The target was antibiotic biosynthesis monooxygenase from Novosphingobium.

Target sequence: MILVIGTFRIPPENLALALPLAERVVHATRAEDGCIAYSYAQDLLDPGLIHVSEKWRDRAALDAHFKTAHMQAWITERASLALHDRAIRVFESDEGVAV

Starting nanobody, numbered sequentially along the chain: QVQLQESGGGLVQAGGSLRLSCAASGGTSSIYIMAWFRQAPGKAREFAAGINVEDGITDYEDSVKGRFTISRDNAKNTMYLQMNSLKPEDTAVYYCAAIVPIRDESGGVVDFDDYWGKGTQVTVSS

Co-folded model of the target and the binder:
Amino acid sequence: MILVIGTFRIPPENLALALPLAERVVHATRAEDGCIAYSYAQDLLDPGLIHVSEKWRDRAALDAHFKTAHMQAWITERASLALHDRAIRVFESDEGVAV
Amino acid sequence: QVQLQESGGGLVQAGGSLRLSCAASGGTSSIYIMAWFRQAPGKAREFAAGINVEDGITDYEDSVKGRFTISRDNAKNTMYLQMNSLKPEDTAVYYCAAIVPIRDESGGVVDFDDYWGKGTQVTVSS
Repeated sequence: MILVIGTFRIPPENLALALPLAERVVHATRAEDGCIAYSYAQDLLDPGLIHVSEKWRDRAALDAHFKTAHMQAWITERASLALHDRAIRVFESDEGVAV
Repeated sequence: QVQLQESGGGLVQAGGSLRLSCAASGGTSSIYIMAWFRQAPGKAREFAAGINVEDGITDYEDSVKGRFTISRDNAKNTMYLQMNSLKPEDTAVYYCAAIVPIRDESGGVVDFDDYWGKGTQVTVSS
């Protein structure tokens, strides 16, 4: 299983422009084969800080994700939103233990 | 370090045509997508046209579709935007952008970064 976890920043003045773009890519990504979980979340204390949480069945599923039309649209259209300070990591993991 | 330089902007009358160029240098083999954005006075910078470097598939914002054509010369690492039937609403600074994969140690893609040119002014008079 692949985990993708971290953060990036958007200038707060660009959040309204980002929301419809993020909504489209998140909705479409959640429907992909091998997508277990996919979420962007705003930090409660820091409105420009966006948390990324993704789970993928395997690396092949993650690689296929980057070739989708919805992901290509997202990476292109978001380029004008001044995303910065990316701190995202990819992990190989087991399923973990439910608590 | 991808570096981008736009050229071909200028003043043109409504109904006219211009061709923009974007020359890429430095690390150009890593470019995944090249795109044109534009920023009209007092407005946000917005996507206009894009081309996938690997398969040549293009995409256009609705307001330019049928009037603008994006193309690329792979040998020169140069992207073009042919702008026909120009309208005063097309007046903007036009920016070239390059989308580049971020890879982990195994060479797998994990995200994308973006690089920008300085922009070129297009002014369409009525």

All structures and effects on binding were computed, not measured.

The first design combined Y32R, I99P and F112D. The binder's Tyr32 had rested on target Gln72 and Ile75, and its Ile99 on Ile75. Its Phe112 had packed against target Phe66 and Ile75, with backbone hydrogen bonds to Arg78 and Arg86. Applied to the starting reference, these swaps were predicted to disfavor binding strongly. No reliable bound structure emerged, perhaps because two charges and a proline suited this nonpolar patch poorly.

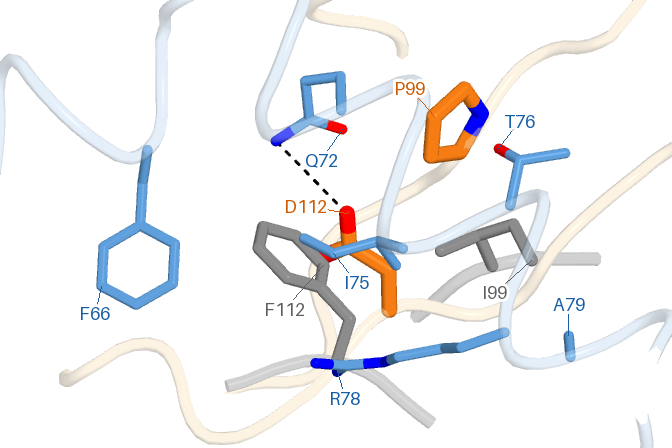
F112D and I99P near target Phe66, Ile75 and Arg78, with old side chains gray, new ones orange and target residues blue. Throughout, dashed lines are the polar contacts of just the one model drawn; some don't hold up in repeat predictions, and the text doesn't count them.

Next came I33F, V109P and F112M. Besides Phe112, these replaced binder Ile33, which touched target Gln72 and Ile75, and Val109, which packed on target Phe66 and hydrogen-bonded through its backbone to Arg59. Once they were introduced, the modelled interaction weakened sharply. Again the binder could not be placed with confidence. All the new residues were nonpolar, so shape or backbone geometry probably mattered too.

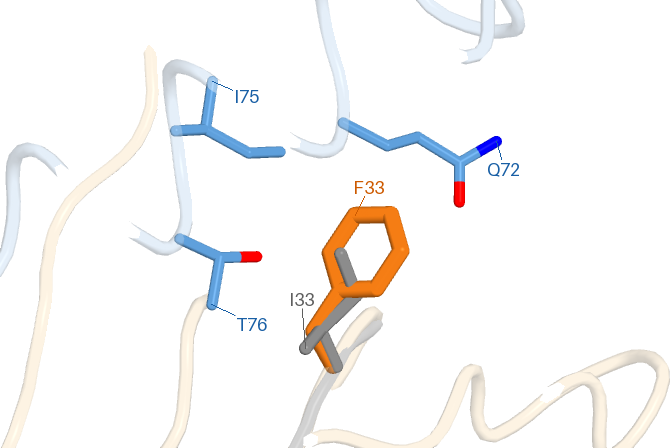
I33F, laid onto the earlier design's pose, beside target Gln72, Ile75 and Thr76.

Y32F, D111T and F112Y altered two aromatic residues and binder Asp111, which formed salt bridges with target Arg78 and Arg86. The predicted verdict was reduced binding. Thr111 hydrogen-bonded to Arg86 but offered no charge, Tyr112 kept the ring packing without the backbone bonds, and Phe32 and Ile33 no longer reached target Ile75. Weaker attachment to the arginines was a plausible cause.

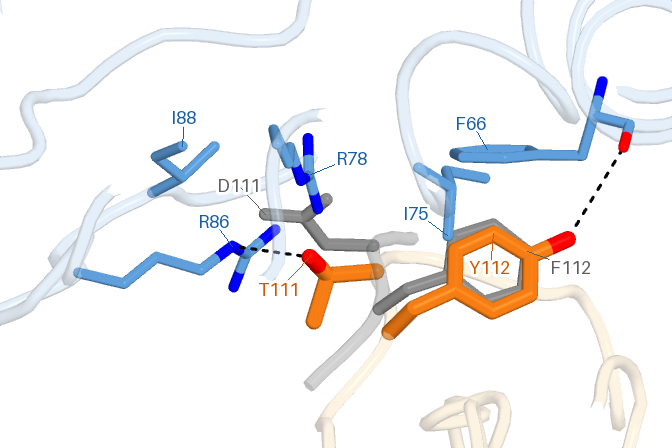
F112Y and D111T with target Phe66, Ile75, Arg78 and Arg86.

D59H changed a CDR2 residue with no lasting target contact, while D114A changed a CDR3 residue lying against target Ala79. Compared with the reference, this design was predicted to bind tighter. His59 only grazed target Ala73, Thr76 and Glu77, and Ala114 grazed Ala79. Such light contacts explained little, though removing a negative charge near Glu77 may have helped. Both swaps were carried into the new reference.

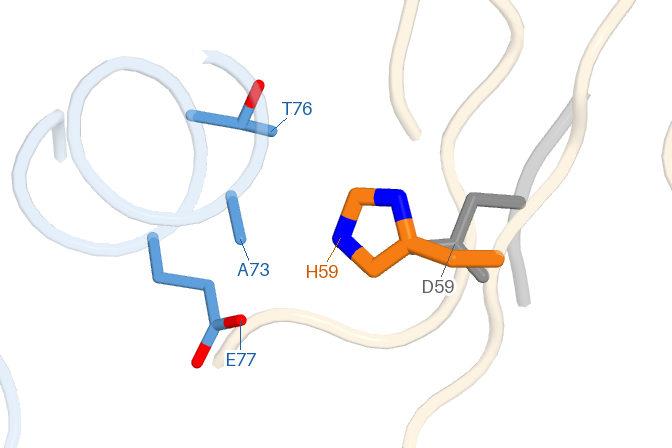
D59H beside target Ala73, Thr76 and Glu77.

Y32S and I33T shrank two CDR1 side chains. In the reference both packed on target Gln72 and Ile75, and Tyr32 also hydrogen-bonded to the backbone of target Phe66. The pair disfavored binding in the prediction. Ser32 made no stable contact, Thr33 lay against target Thr76 instead, and binder Ile99 lost its packing. Small polar residues probably covered this helix less well.

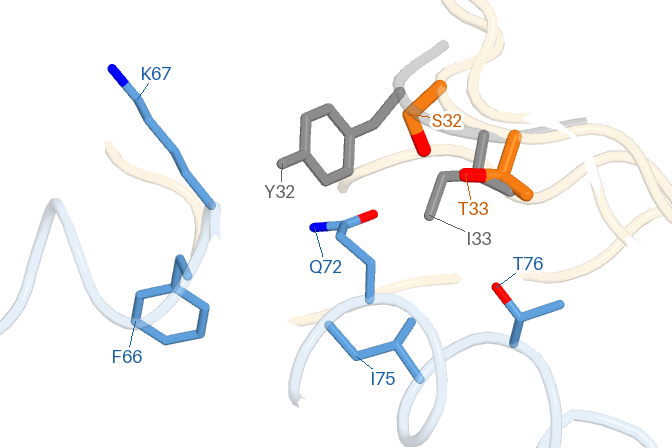
I33T and Y32S near target Phe66, Gln72, Ile75 and Thr76.

Y32K and I33P replaced the same two residues over target Gln72 and Ile75. With them in place, the computed interaction became much weaker. Lys32 merely brushed Gln72, Pro33 sat on target Thr76, and the distant links from binder Asp104 and Val109 to target Arg59 disappeared. This suggested that disturbing CDR1 could shift the whole binder.

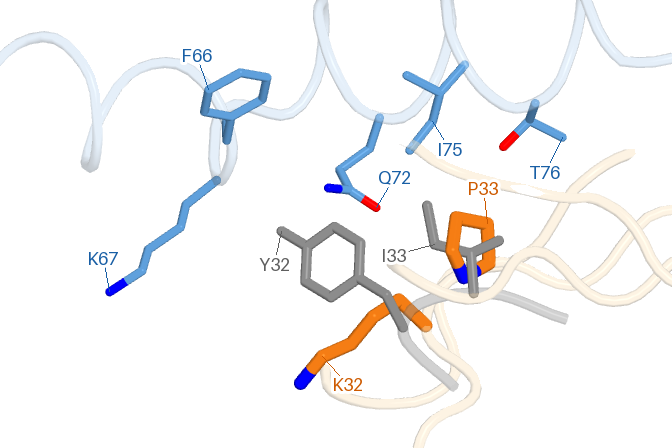
I33P and Y32K near target Phe66, Gln72, Ile75 and Thr76.

H59D reversed the earlier swap at the binder's lightly touching His59, and V109P replaced the valine that held target Phe66 and Arg59. The modelled result was reduced binding. Asp59 put a negative charge close to target Glu77. Pro109 still packed on Phe66 but lost the backbone bond to Arg59. Either the repulsion or the missing bond could have been responsible.

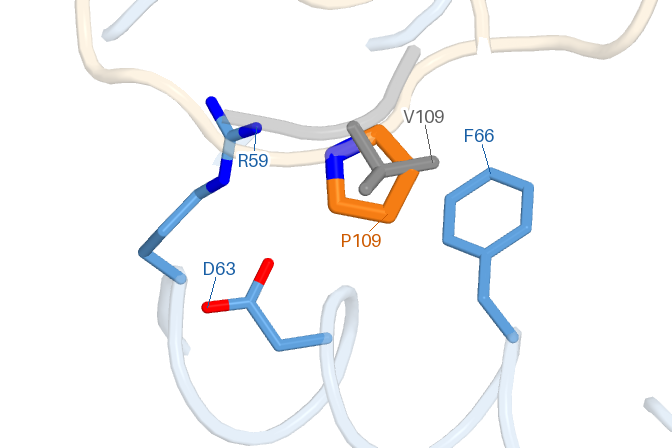
V109P with target Arg59, Asp63 and Phe66.

S106R, G108Y and V110I enlarged three CDR3 residues. Ser106 had no persistent contact, Gly108 skimmed target Arg59, and Val110 packed on target Val90. Against the reference, the variant was expected to bind tighter. Arg106 formed a salt bridge with target Glu92, despite lying near the like-charged Arg59. Tyr108 packed on Arg59, while Ile110 lightly touched target Phe66 and Val90. These gains apparently outweighed the lost links from binder Asp104 and Val109 to Arg59, and the design became the reference.

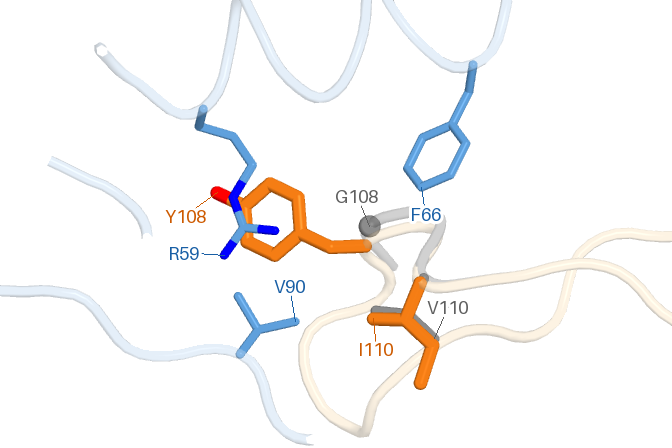
V110I and G108Y with target Arg59, Phe66 and Val90.

Y32P, Y108G and D111N followed. Tyr32 had held target Phe66 and Ile75, Tyr108 had leaned on target Arg59, and Asp111 had paired with target Arg78 and Arg86. Applied to the reference, the swaps were predicted to disfavor binding. Pro32 lost steady contact, Gly108 hardly reached Arg59, and neutral Asn111 hydrogen-bonded to Arg78 and packed on Arg86 without salt bridges. The loss of the rings, the charge or both probably accounted for the decline.

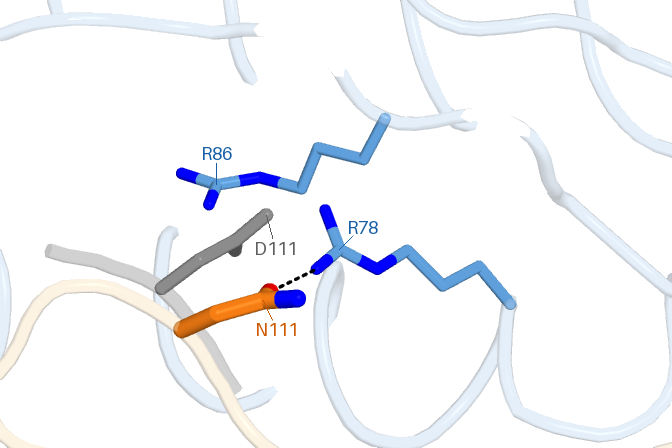
D111N between target Arg78 and Arg86.

N52S shortened a CDR2 residue that hydrogen-bonded to target Gln72 and packed against it. Once it was introduced, the predicted interaction strengthened. Ser52 kept the hydrogen bond without the packing. Elsewhere, binder Glu54 gained a salt bridge with target Lys67, and Arg106 exchanged its bridge to target Glu92 for hydrogen bonds to Arg59 and the Val90 backbone, escaping the charge repulsion. Asp111 lost its bridge to target Arg78. The smaller side chain may have let the binder settle differently. This swap was tested alone and so earned the credit, and it joined the reference.

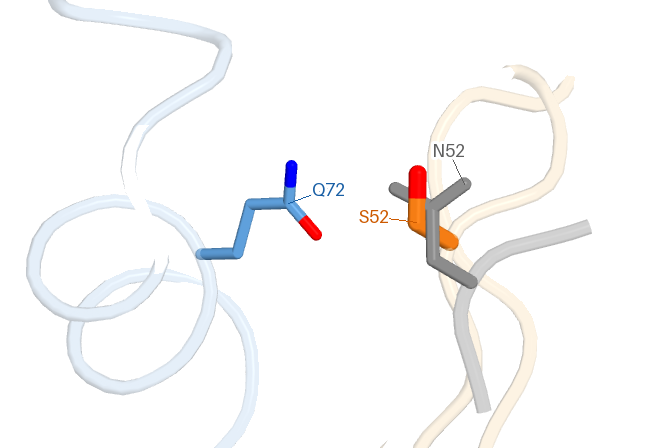
N52S beside target Gln72.

Another design combined Y32F, H59D and V109P. Tyr32 had bonded to the target's Phe66 backbone and packed on Ile75, His59 now lay against target Ala73 and Thr76, and Val109 touched Phe66. The computed verdict was reduced binding. Phe32, lacking a hydroxyl, lost the bond and touched target Gln72 instead, while Asp59 again approached target Glu77. Pro109 stayed on Phe66, but binder Arg106 and Gly107 lost their backbone bonds to target Arg59, possibly because proline reshaped the loop.

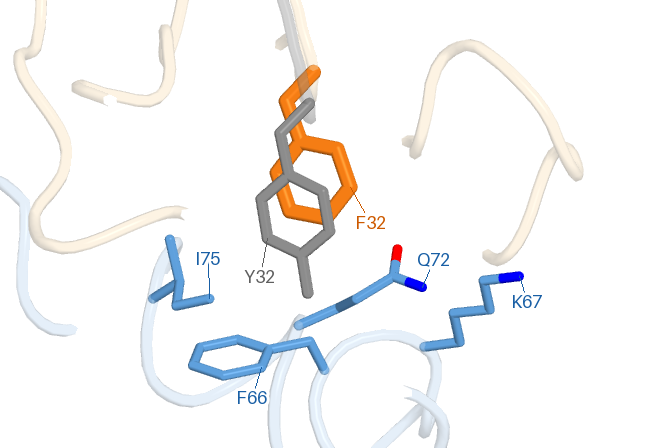
Y32F with target Phe66, Lys67, Gln72 and Ile75.

I33R, H59S and I99L all faced one target helix, where Ile33 had packed on Gln72 and Thr76, His59 on Ala73 and Thr76, and Ile99 on Ile75 and Thr76. This variant was predicted to bind far more weakly than the reference. Yet Arg33 hydrogen-bonded to Gln72 and Thr76, Leu99 kept the old packing, and only Ser59 retreated to a faint touch on Ala73. The contacts did not explain so large a drop, although partly burying an arginine may have been costly.

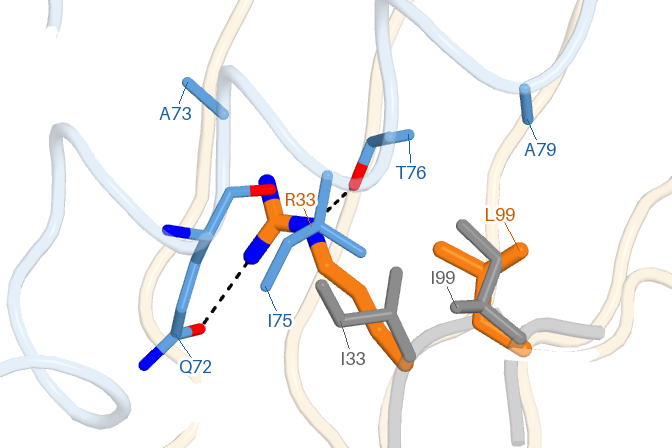
I33R and I99L along target Gln72, Ala73, Ile75, Thr76 and Ala79.

A35H, I110Q and D111E came next. Binder Ala35 had just reached target Thr76, while Ile110 held target Arg86 through its backbone and Asp111 held it by a salt bridge. Together the swaps strongly disfavored binding in the model. Gln110 and Glu111 preserved those links, and His35 hydrogen-bonded to Thr76 and packed on it. However, binder Ile33 and Phe47 lost Thr76, and Arg45 lost its backbone bond to target Ser80. The bulkier histidine may have pushed its neighbors off the target.

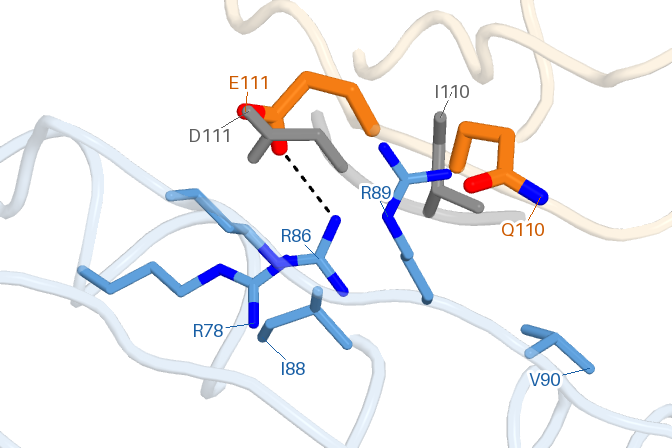
I110Q and D111E near target Arg78, Arg86, Ile88 and Val90.

E54D shortened the binder side chain that paired with target Lys67, and V109P again replaced the valine on target Phe66. With both present, the modelled interaction weakened. Asp54 made no steady contact, presumably being too short, and Pro109 only grazed Phe66. Binder Arg106 and Gly107 again lost their bonds to target Arg59, consistent with proline distorting CDR3.

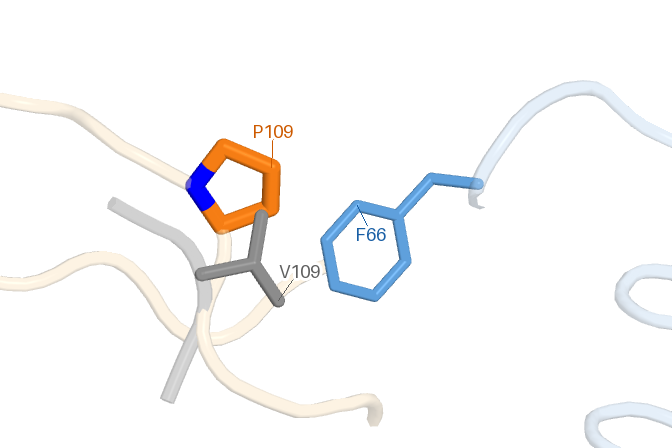
V109P beside target Phe66.

Y32I and Y108W replaced two binder tyrosines. Tyr32 had engaged target Phe66 and Ile75, while Tyr108 now packed among target Ile2, Arg59, Leu62, Val90 and Glu92 and hydrogen-bonded to Glu92. The prediction was reduced binding. Trp108 retained the packing but not the hydrogen bond, and Ile32 kept only a slight touch on Ile75. At both sites, a ring tipped with a hydroxyl seemed to offer more than nonpolar bulk.

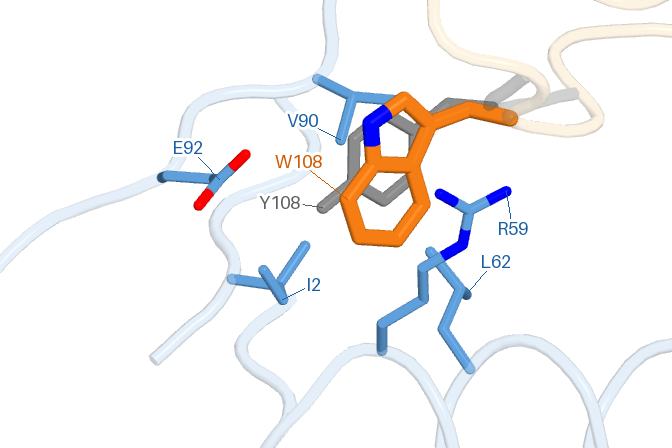
Y108W among target Ile2, Arg59, Leu62, Val90 and Glu92.

Y108P and F112Y changed that well-packed tyrosine and the phenylalanine lying on target Phe66 and Ile75. Relative to the reference, the variant was expected to bind much more weakly. Pro108 scarcely touched target Arg59, and Tyr112 kept Ile75 but lost Phe66. Binder Arg106 also lost its hydrogen bonds, and Glu54 its salt bridge. Giving up so much aromatic packing probably loosened CDR3.

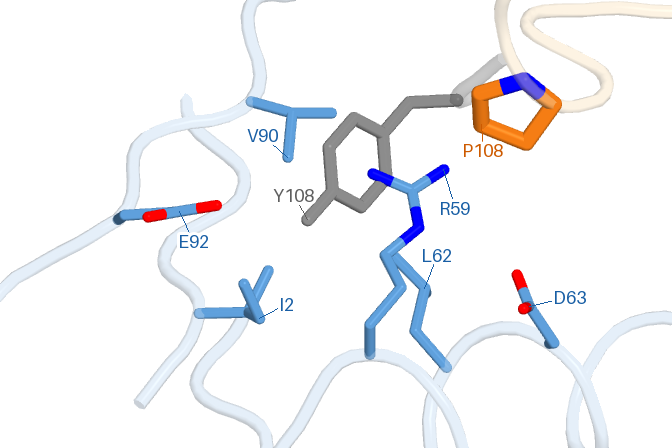
Y108P among target Ile2, Arg59, Leu62, Asp63, Val90 and Glu92.

The best design overall carried N52S, D59H, S106R, G108Y, V110I and D114A. It was predicted to bind far better than the start, with a confidently modelled interface.

Final sequence: QVQLQESGGGLVQAGGSLRLSCAASGGTSSIYIMAWFRQAPGKAREFAAGISVEDGITHYEDSVKGRFTISRDNAKNTMYLQMNSLKPEDTAVYYCAAIVPIRDERGYVIDFDAYWGKGTQVTVSS

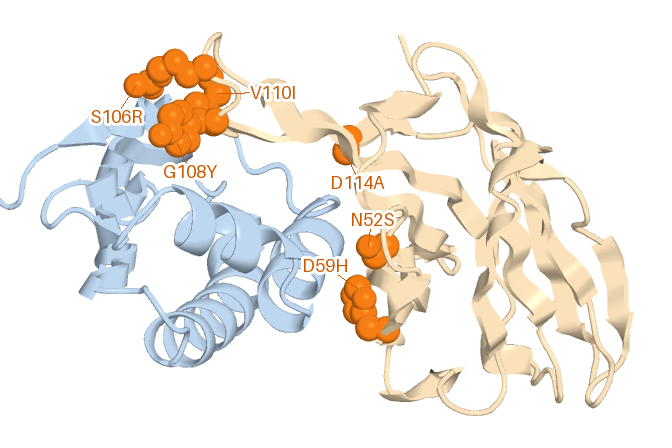
The final complex, with the target pale blue, the binder pale orange and side chains that differ from the start as orange spheres.

For this target, the predictions favored nonpolar cover over Phe66, Ile75 and Thr76, supplied by the binder's Tyr32, Ile33, Ile99, Val109 and Phe112. Binder Phe37, Arg45, Phe47 and Trp116 extended the contact toward target Ser80. Tyrosine suited binder positions 32 and 108, where it could both pack and hydrogen-bond, to the target's Phe66 backbone and Glu92 respectively. Around this core, the predictions favored a small hydrogen-bonding Ser52 at target Gln72, Glu54 reaching target Lys67, Asp111 facing target Arg86, and His59 near target Glu77. CDR3 also held target Arg59 and Arg86 through its backbone, and Arg106 bonded to the target's Val90 backbone.

The predictions argued against aspartate at binder position 59, proline at 108 or 109, charged or small polar residues at 32 and 33, extra bulk at 35, and replacing Phe112. Because those swaps were always tested in groups, each warning remained an inference.